Side-chain substitutions in a minibinder against an Aha1-like domain

The starting design, an 84-residue minibinder, lay with its first helix along a largely helical face of the target, Activator of Hsp90 ATPase homologue 1/2-like C-terminal domain-containing protein. All structures and outcomes described here were computed, and none was measured.

Target sequence: MNLKFTVQTKIQKSLEVVFQAVYDPKQLSGYFTTGGASGPLKPGTEVIWKFEDFPSEEGVRVFVKEVEMNSKIVLEWDAHEGGYESQNELLTTGGYKTRTEMIFESLDSNNTLVKITESGWRESQAALDGSYMNCQGWMNMSCCLKAYLEYGINLRKGFF

Starting design: SEELKKINEELIKQILYLFVAVTMAEQFWLQNGGKDKAEYKAKLEKLMARLAKVMAHPKISPRVRAEGEDVKAVMEGFEALLNS

In silico complex, binder last:
């Protein structure tokens, strides 16, 4: 059975504004990819995400599987396992990919619901621990997006 | 004023951190097969108390208070699951 989680957040901005804040690498780097994002989330391409609070010279490779403009983004990236329960445990690749689906739904002209689901971890304690790390990461990202758009602040700064 | 803006930026940060915390608690509980309800009820009660304290701040703006009410509704939804 594949592990998955879903987090959701209401953002008091229009659908197009919220979608663009994720799609556009400059905006995304203002609240999430604080070390930079190599390009917009164009389907069939690979982008590199960098995070100042988790430095890596190579960054994180993200494959953009699918995009429906103003509606859906599907990403794939390497599953990382371990690490959640102990700061001394190494976070390692599991040798497989997980899938992340972002759904953007208009609640009205000034309110958007964002749902983020990540799935595809194998059934093991190491994968479960990795899924907890990513659940925290996506929930934090969702709140950072909300803070960026609604309040103009960088919530991610100092969280990790 | 600039002081009120800084106060409310801190208040909204605390509210959104509590939103992350309740969402994580609910997800962990569900992935744990819905076991240990009493433990999660105790954790949730602490989160609700912390939210109430933040929302009681005398200089909280109506906008930031409304955000706190949305997070409170999420916490109450999780409480209903723990009581079912």
């Amino acid at each position: 059975m594949n592990l998955k989680f879903t987090v959701q957040t209401k953002i008091q901005k229009s659908l197009e504004v919220v979608f663009q804040a994720v799609y556009d690498p400059k905006q995304l780097s203002g609240y999430f990819t604080t070390g930079g994002a190599s390009g917009p989330l164009k389907p069939g391409t690979e982008v590199i995400w960098k995070f100042e609070d988790f430095p890596s010279e190579e960054g994180v490779r993200v494959f953009v599987k699918e995009v429906e403009m103003n509606s859906k983004i599907v990403l794939e990236w390497d599953a990382h396992e371990g690490g959640y329960e102990s700061q001394n445990e190494l976070l390692t690749t599991g040798g497989y990919k997980t899938r992340t689906e972002m759904i953007f739904e208009s609640l009205d002209s000034n309110n958007t619901l964002v749902k983020i689901t990540e799935s595809g971890w194998r059934e093991s304690q190491a994968a479960l621990d990795g899924s907890y790390m990513n659940c925290q990461g996506w929930m934090n990202m969702s709140c950072c997006l909300k803070a960026y758009l609604e309040y103009g602040i960088n919530l991610r700064k100092g969280f990790f | 004023s600039e002081e009120l803006k800084k106060i409310n930026e801190e208040l909204i940060k605390q509210i959104l951190y509590l939103f992350v915390a309740v969402t994580m608690a609910e997800q962990f509980w569900l992935q744990n097969g819905g076991k240990d309800k009493a433990e999660y009820k105790a954790k949730l009660e602490k989160l609700m108390a912390r939210l109430a304290k933040v929302m009681a701040h005398p200089k909280i703006s109506p906008r930031v208070r409304a955000e706190g009410e949305d997070v409170k509704a999420v916490m109450e939804g999780f409480e209903a699951l723990l009581n079912s």

At the centre, binder Phe19, Val20 and Thr23 gathered around target Met139. The helix ran from target Ile153 and Leu155 to Tyr84 and Tyr132, while binder Arg63 and Glu67, on the third helix, met target Lys146, Glu150 and Tyr151.

The first candidate, T23Q+R63Y, replaced the threonine against target Met139 and the arginine that hydrogen-bonded to the backbone of target Glu150 and rested on Tyr151. Predicted binding fell far below that of the start. No reliable pose emerged, so contacts could not explain the loss.

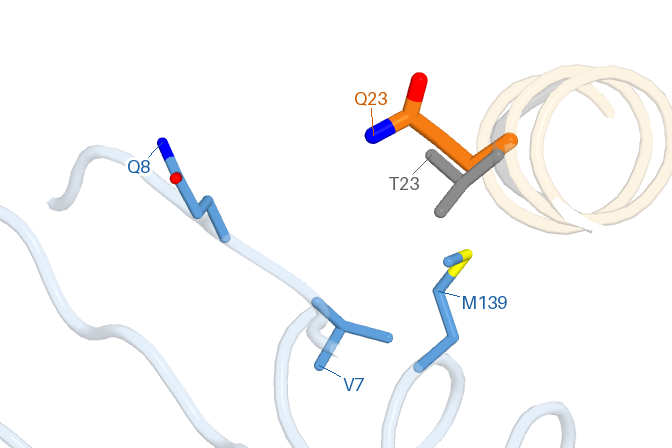
T23Q near target Val7, Gln8 and Met139, with the old side chain gray, the new one orange and target residues blue. Dashes in these pictures mark polar contacts in a single prediction; the description keeps to bonds found in a majority of the models.

L16P altered a first-helix leucine lying against target Leu155. Binding was expected to weaken greatly. The binder could not be placed with confidence, plausibly because proline lacks the amide hydrogen that a helix needs.

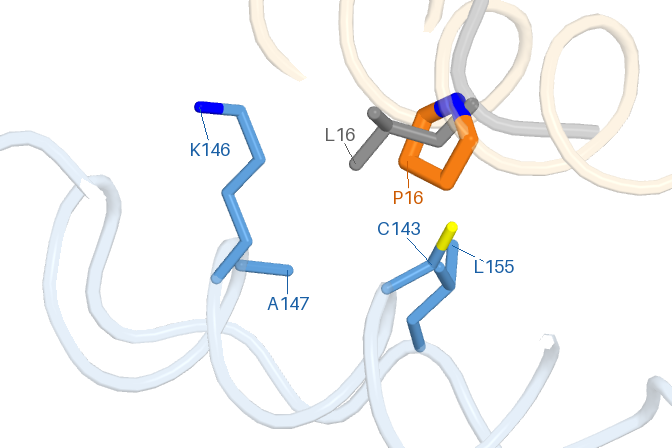
L16P laid onto the earlier pose, near target Lys146, Ala147 and Leu155.

T23Q+F28H changed the threonine on target Met139 and the phenylalanine against target Tyr84 and Tyr132. This candidate was a weaker predicted binder than the start. Both new residues kept those partners, and the histidine added a hydrogen bond to Tyr84, leaving the loss unexplained.

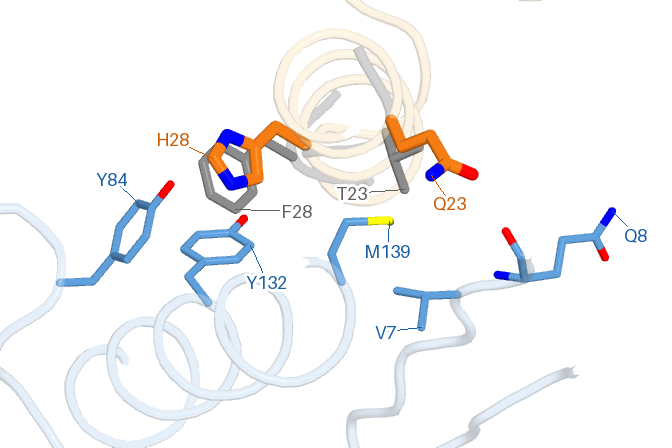
T23Q+F28H near target Tyr84, Tyr132 and Met139.

Y17I+R63W removed a first-helix tyrosine touching target Leu155 and Phe159, along with the arginine at target Glu150. The computed effect was reduced binding. The pose was uncertain, and neither substitution could be blamed alone.

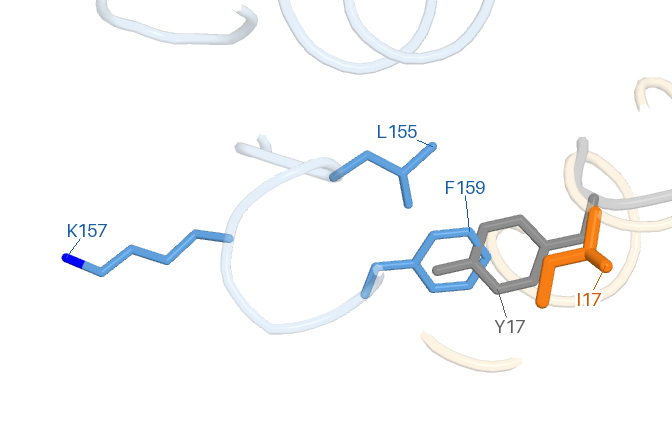
Y17I near target Leu155, Lys157 and Phe159.

V20Y enlarged the central valine, which touched target Met139 and Cys143. Modelling suggested far better binding, and this became the best design so far. The tyrosine hydrogen-bonded to target Gln136 and spread over Gln136, Met139, Asn140 and Phe159. Its ring probably filled a partly polar space that valine was too short to reach.

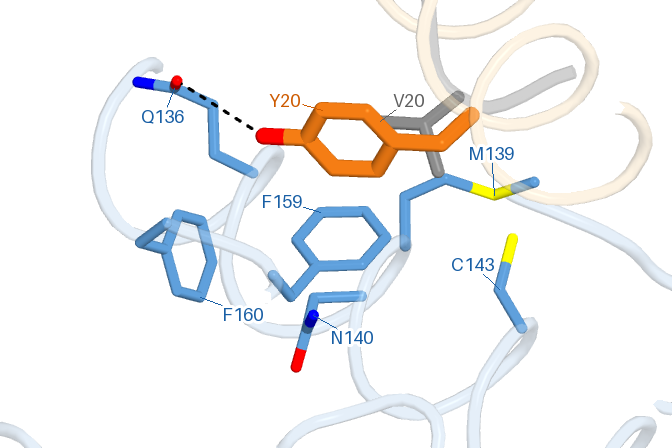
V20Y near target Gln136, Met139, Asn140 and Phe159.

F28H+E67L replaced the phenylalanine on target Tyr84, Tyr132 and Gln136, and a glutamate that formed a salt bridge with target Lys146 and hydrogen bonds to Gln12 and Tyr151, but lay near Glu150. The variant was predicted to bind better, and both substitutions were kept. The histidine rested on target Tyr132 and the leucine on Tyr151. Relief of repulsion between the glutamates may have helped, although neither substitution was tested alone.

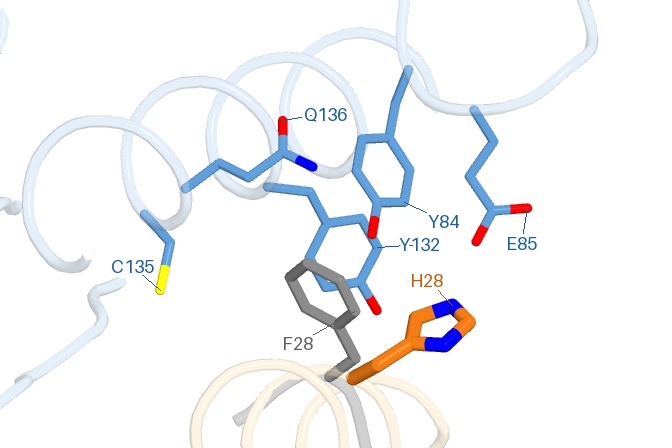
F28H near target Tyr84, Tyr132 and Gln136.

L16Y+R63S changed the leucine now seated among target Lys146, Ala147 and Leu155, and the arginine at target Glu150. The result was a large predicted loss relative to the best design so far. The pose shifted, carrying the tyrosine to target Met139 and Phe159 and pulling binder His28 off target Tyr132, although the serine formed new hydrogen bonds. The ring may have been too bulky for the leucine's site.

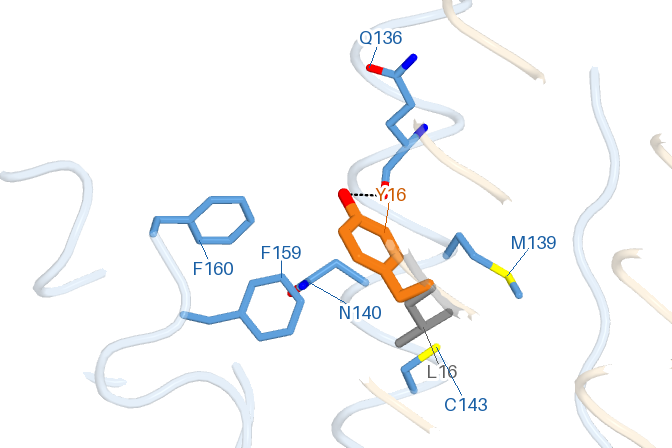
L16Y near target Gln136, Met139 and Phe159, with the old binder laid onto the new pose.

R63M+D70K replaced the same arginine and a third-helix aspartate that grazed target Lys10 and Gln12. With this pair, binding was expected to weaken sharply. Methionine still touched target Tyr151 but lost the hydrogen bond to the Glu150 backbone, while the new lysine brought like charge near Lys10. Either could have been costly.

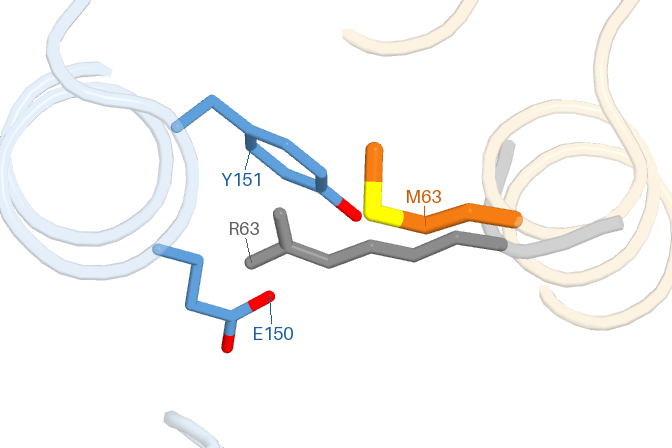
R63M near target Glu150 and Tyr151.

F19G removed the central ring that lay against target Thr9, Met139 and Cys143. The candidate was modelled as a far weaker binder. Glycine made no lasting contact, so it probably left a hydrophobic patch uncovered and may also have loosened the helix.

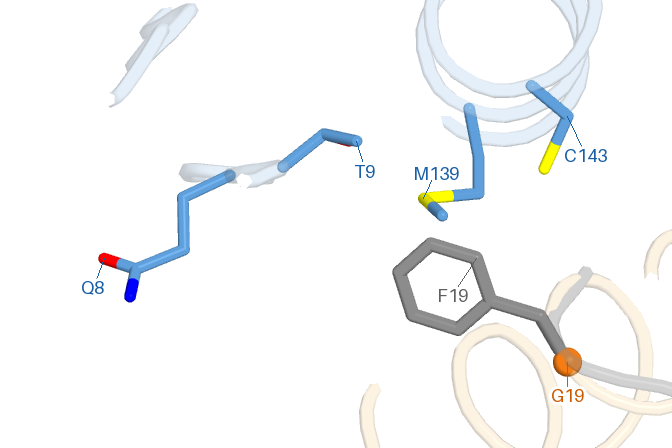
F19G near target Thr9, Met139 and Cys143.

Y20H+Q27D exchanged the tyrosine at target Gln136 and a first-helix glutamine that hydrogen-bonded to the backbone of target Thr6 and touched Cys135. Predicted binding was comparable to that of the best design so far, which was retained. Histidine preserved the tyrosine's packing and bonded to the Gln136 backbone, suggesting that another polar ring could serve. Aspartate kept only Cys135, while binder Gln31 gained a hydrogen bond to the backbone of target Lys4.

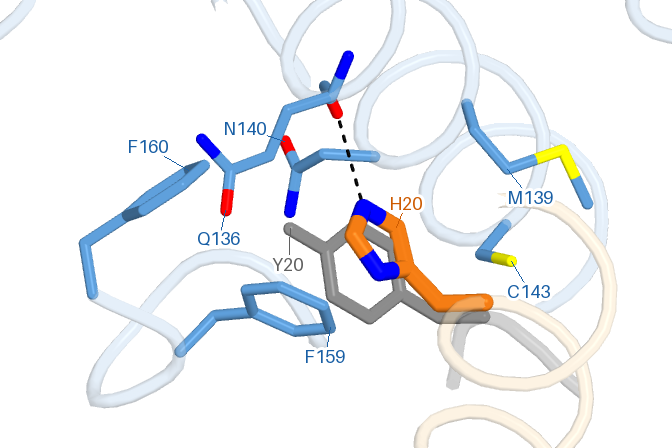
Y20H near target Gln136, Met139, Asn140 and Phe159.

Y17I+T23K altered the tyrosine on target Phe159 and the threonine on target Met139. The calculation suggested much poorer binding. Isoleucine only brushed target Leu155 and Phe159, lysine stayed on Met139, and binder Tyr20 lost its packing against target Gln136. Both the missing ring and a long, charged chain in the nonpolar centre were plausible causes.

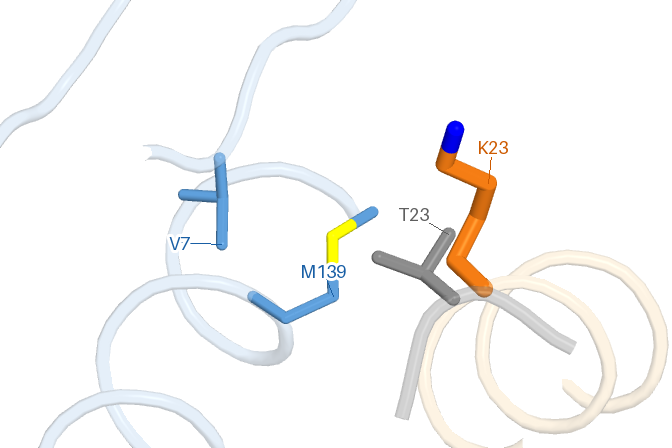
T23K near target Val7 and Met139.

E9V+M24V replaced a glutamate early in the first helix, against target Ile153, and a methionine spanning target Cys135, Gln136 and Met139. The variant bound better in the prediction and was carried forward. Binder Val9 kept Ile153 and Val24 kept Gln136 and Met139, while binder Gln27 and His28 gained contacts. Valine may have suited the nonpolar isoleucine, or the shorter residue at 24 may have let the helix settle closer.

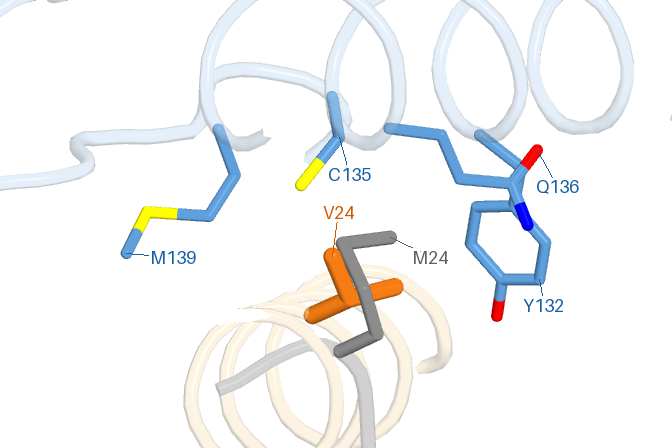
M24V near target Cys135, Gln136 and Met139.

Y20N+D70W changed the central tyrosine on target Gln136, Met139, Asn140 and Phe159, and the aspartate skimming target Lys10. The outcome was a loss in predicted binding. Asparagine reached only target Met139 and Cys143, as valine had, and tryptophan leaned on Lys146, apparently without compensating for the ring.

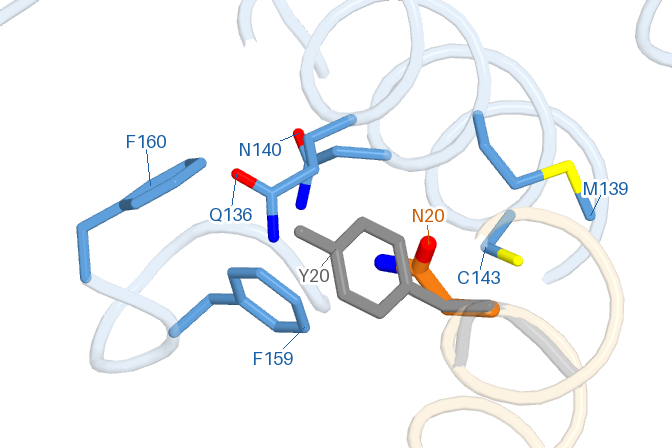
Y20N near target Gln136, Met139, Cys143 and Phe159.

Q27M replaced the glutamine that now touched target Phe5, Thr6 and Cys135 and bonded to the Thr6 backbone. Binding was expected to remain about the same, and the substitution was not kept. Methionine touched only Cys135, which implied that the contacts with the target's strand were dispensable.

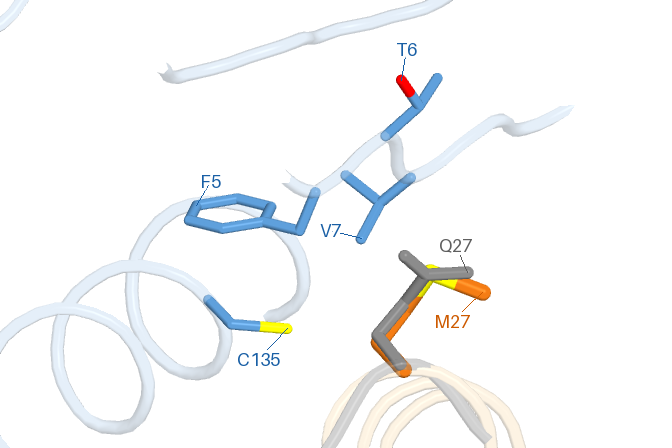
Q27M near target Phe5, Thr6 and Cys135.

F19L+H28F altered the phenylalanine on target Thr9, Met139 and Cys143, and the histidine that hydrogen-bonded with target Tyr132 and also touched Tyr84, Cys135 and Gln136. This was a roughly equal predicted binder and was not adopted. Leucine retained Met139 and Cys143, the restored phenylalanine packed without hydrogen bonds, and binder Asp70 gained a salt bridge to target Lys10. Preserved packing seemed sufficient at both positions.

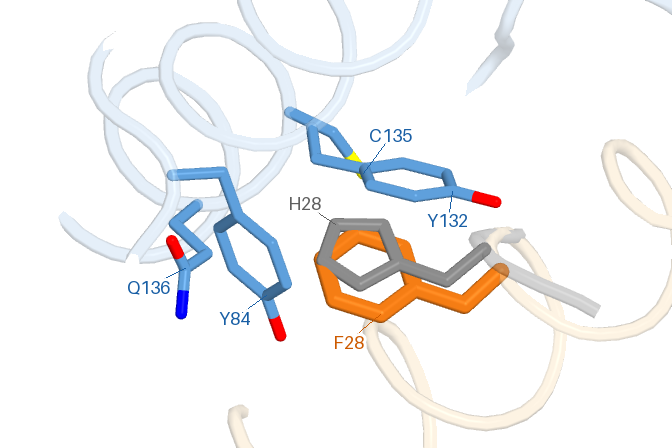
H28F near target Tyr84, Tyr132, Cys135 and Gln136.

Q31Y replaced a glutamine at the end of the first helix that hydrogen-bonded with target Asn2, Leu3 and Ser131 and touched Phe5 and Tyr132. Modelling pointed to poorer binding. Tyrosine bonded to the backbone of target Leu3 and Lys4 and reached Leu128, but lost the bonds to Asn2 and Ser131. The slimmer amide probably fitted these polar groups better.

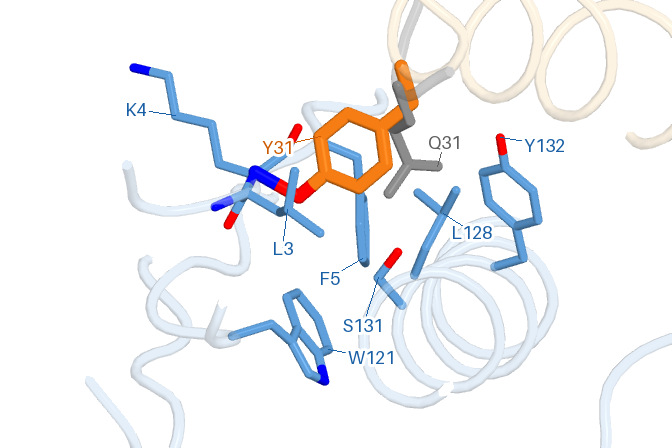
Q31Y near target Leu3, Lys4, Leu128 and Ser131.

Y20I+Q31F changed the tyrosine spanning target Gln136 and Phe159, and the glutamine at target Ser131. The variant was predicted to bind worse. Isoleucine did not reach Gln136, phenylalanine made none of the glutamine's hydrogen bonds, and binder His28 lost its bonds to target Tyr132. Nonpolar packing apparently could not replace these interactions.

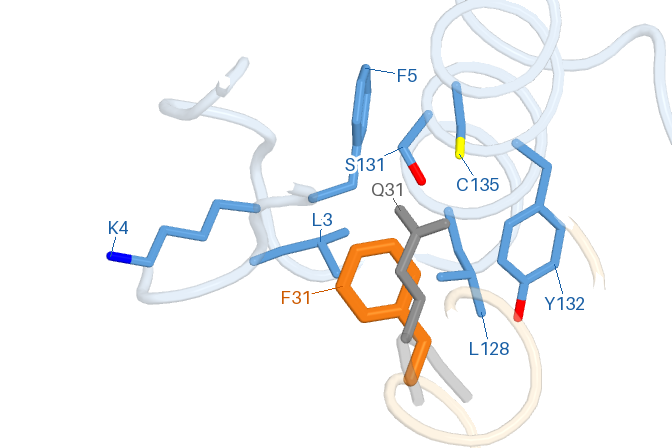
Q31F near target Leu3, Phe5, Leu128 and Tyr132.

The best design overall was therefore E9V+V20Y+M24V+F28H+E67L, which had a confidently modelled interface and far better predicted binding than the start.

Final design: SEELKKINVELIKQILYLFYAVTVAEQHWLQNGGKDKAEYKAKLEKLMARLAKVMAHPKISPRVRALGEDVKAVMEGFEALLNS

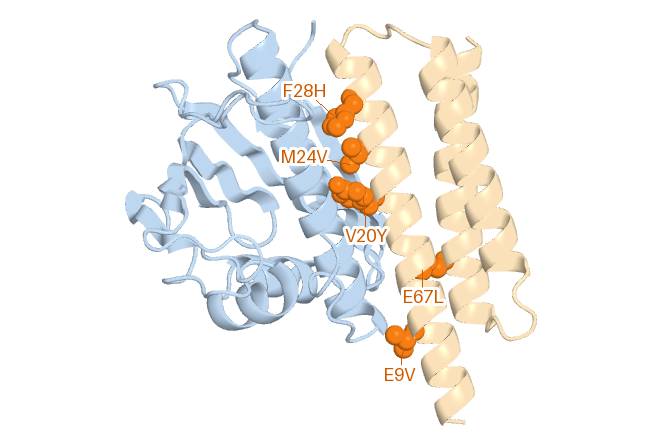
The final complex, with the target pale blue, the binder pale orange and side chains that differ from the start as orange spheres.

For this target, the predictions favored a helix covering target Met139 and Cys143, with a sizeable hydrophobic residue at binder position 19 (phenylalanine or leucine) and a polar aromatic ring at 20 (tyrosine, or perhaps histidine) reaching target Gln136 and Phe159. They also favored keeping binder Gln31 and Leu16 and, on the evidence of paired substitutions only, Tyr17, Thr23 and Arg63, the last with its hydrogen bond to the target backbone. Valines at binder positions 9 and 24 and leucine at 67 accompanied gains, while 27 tolerated different chemistries and 28 accepted either ring tried. They disfavored proline at 16, glycine at 19 and aromatic rings at 31 and, less certainly, extra bulk at 16, long side chains at 23 and like charges beside target Lys10 or Glu150.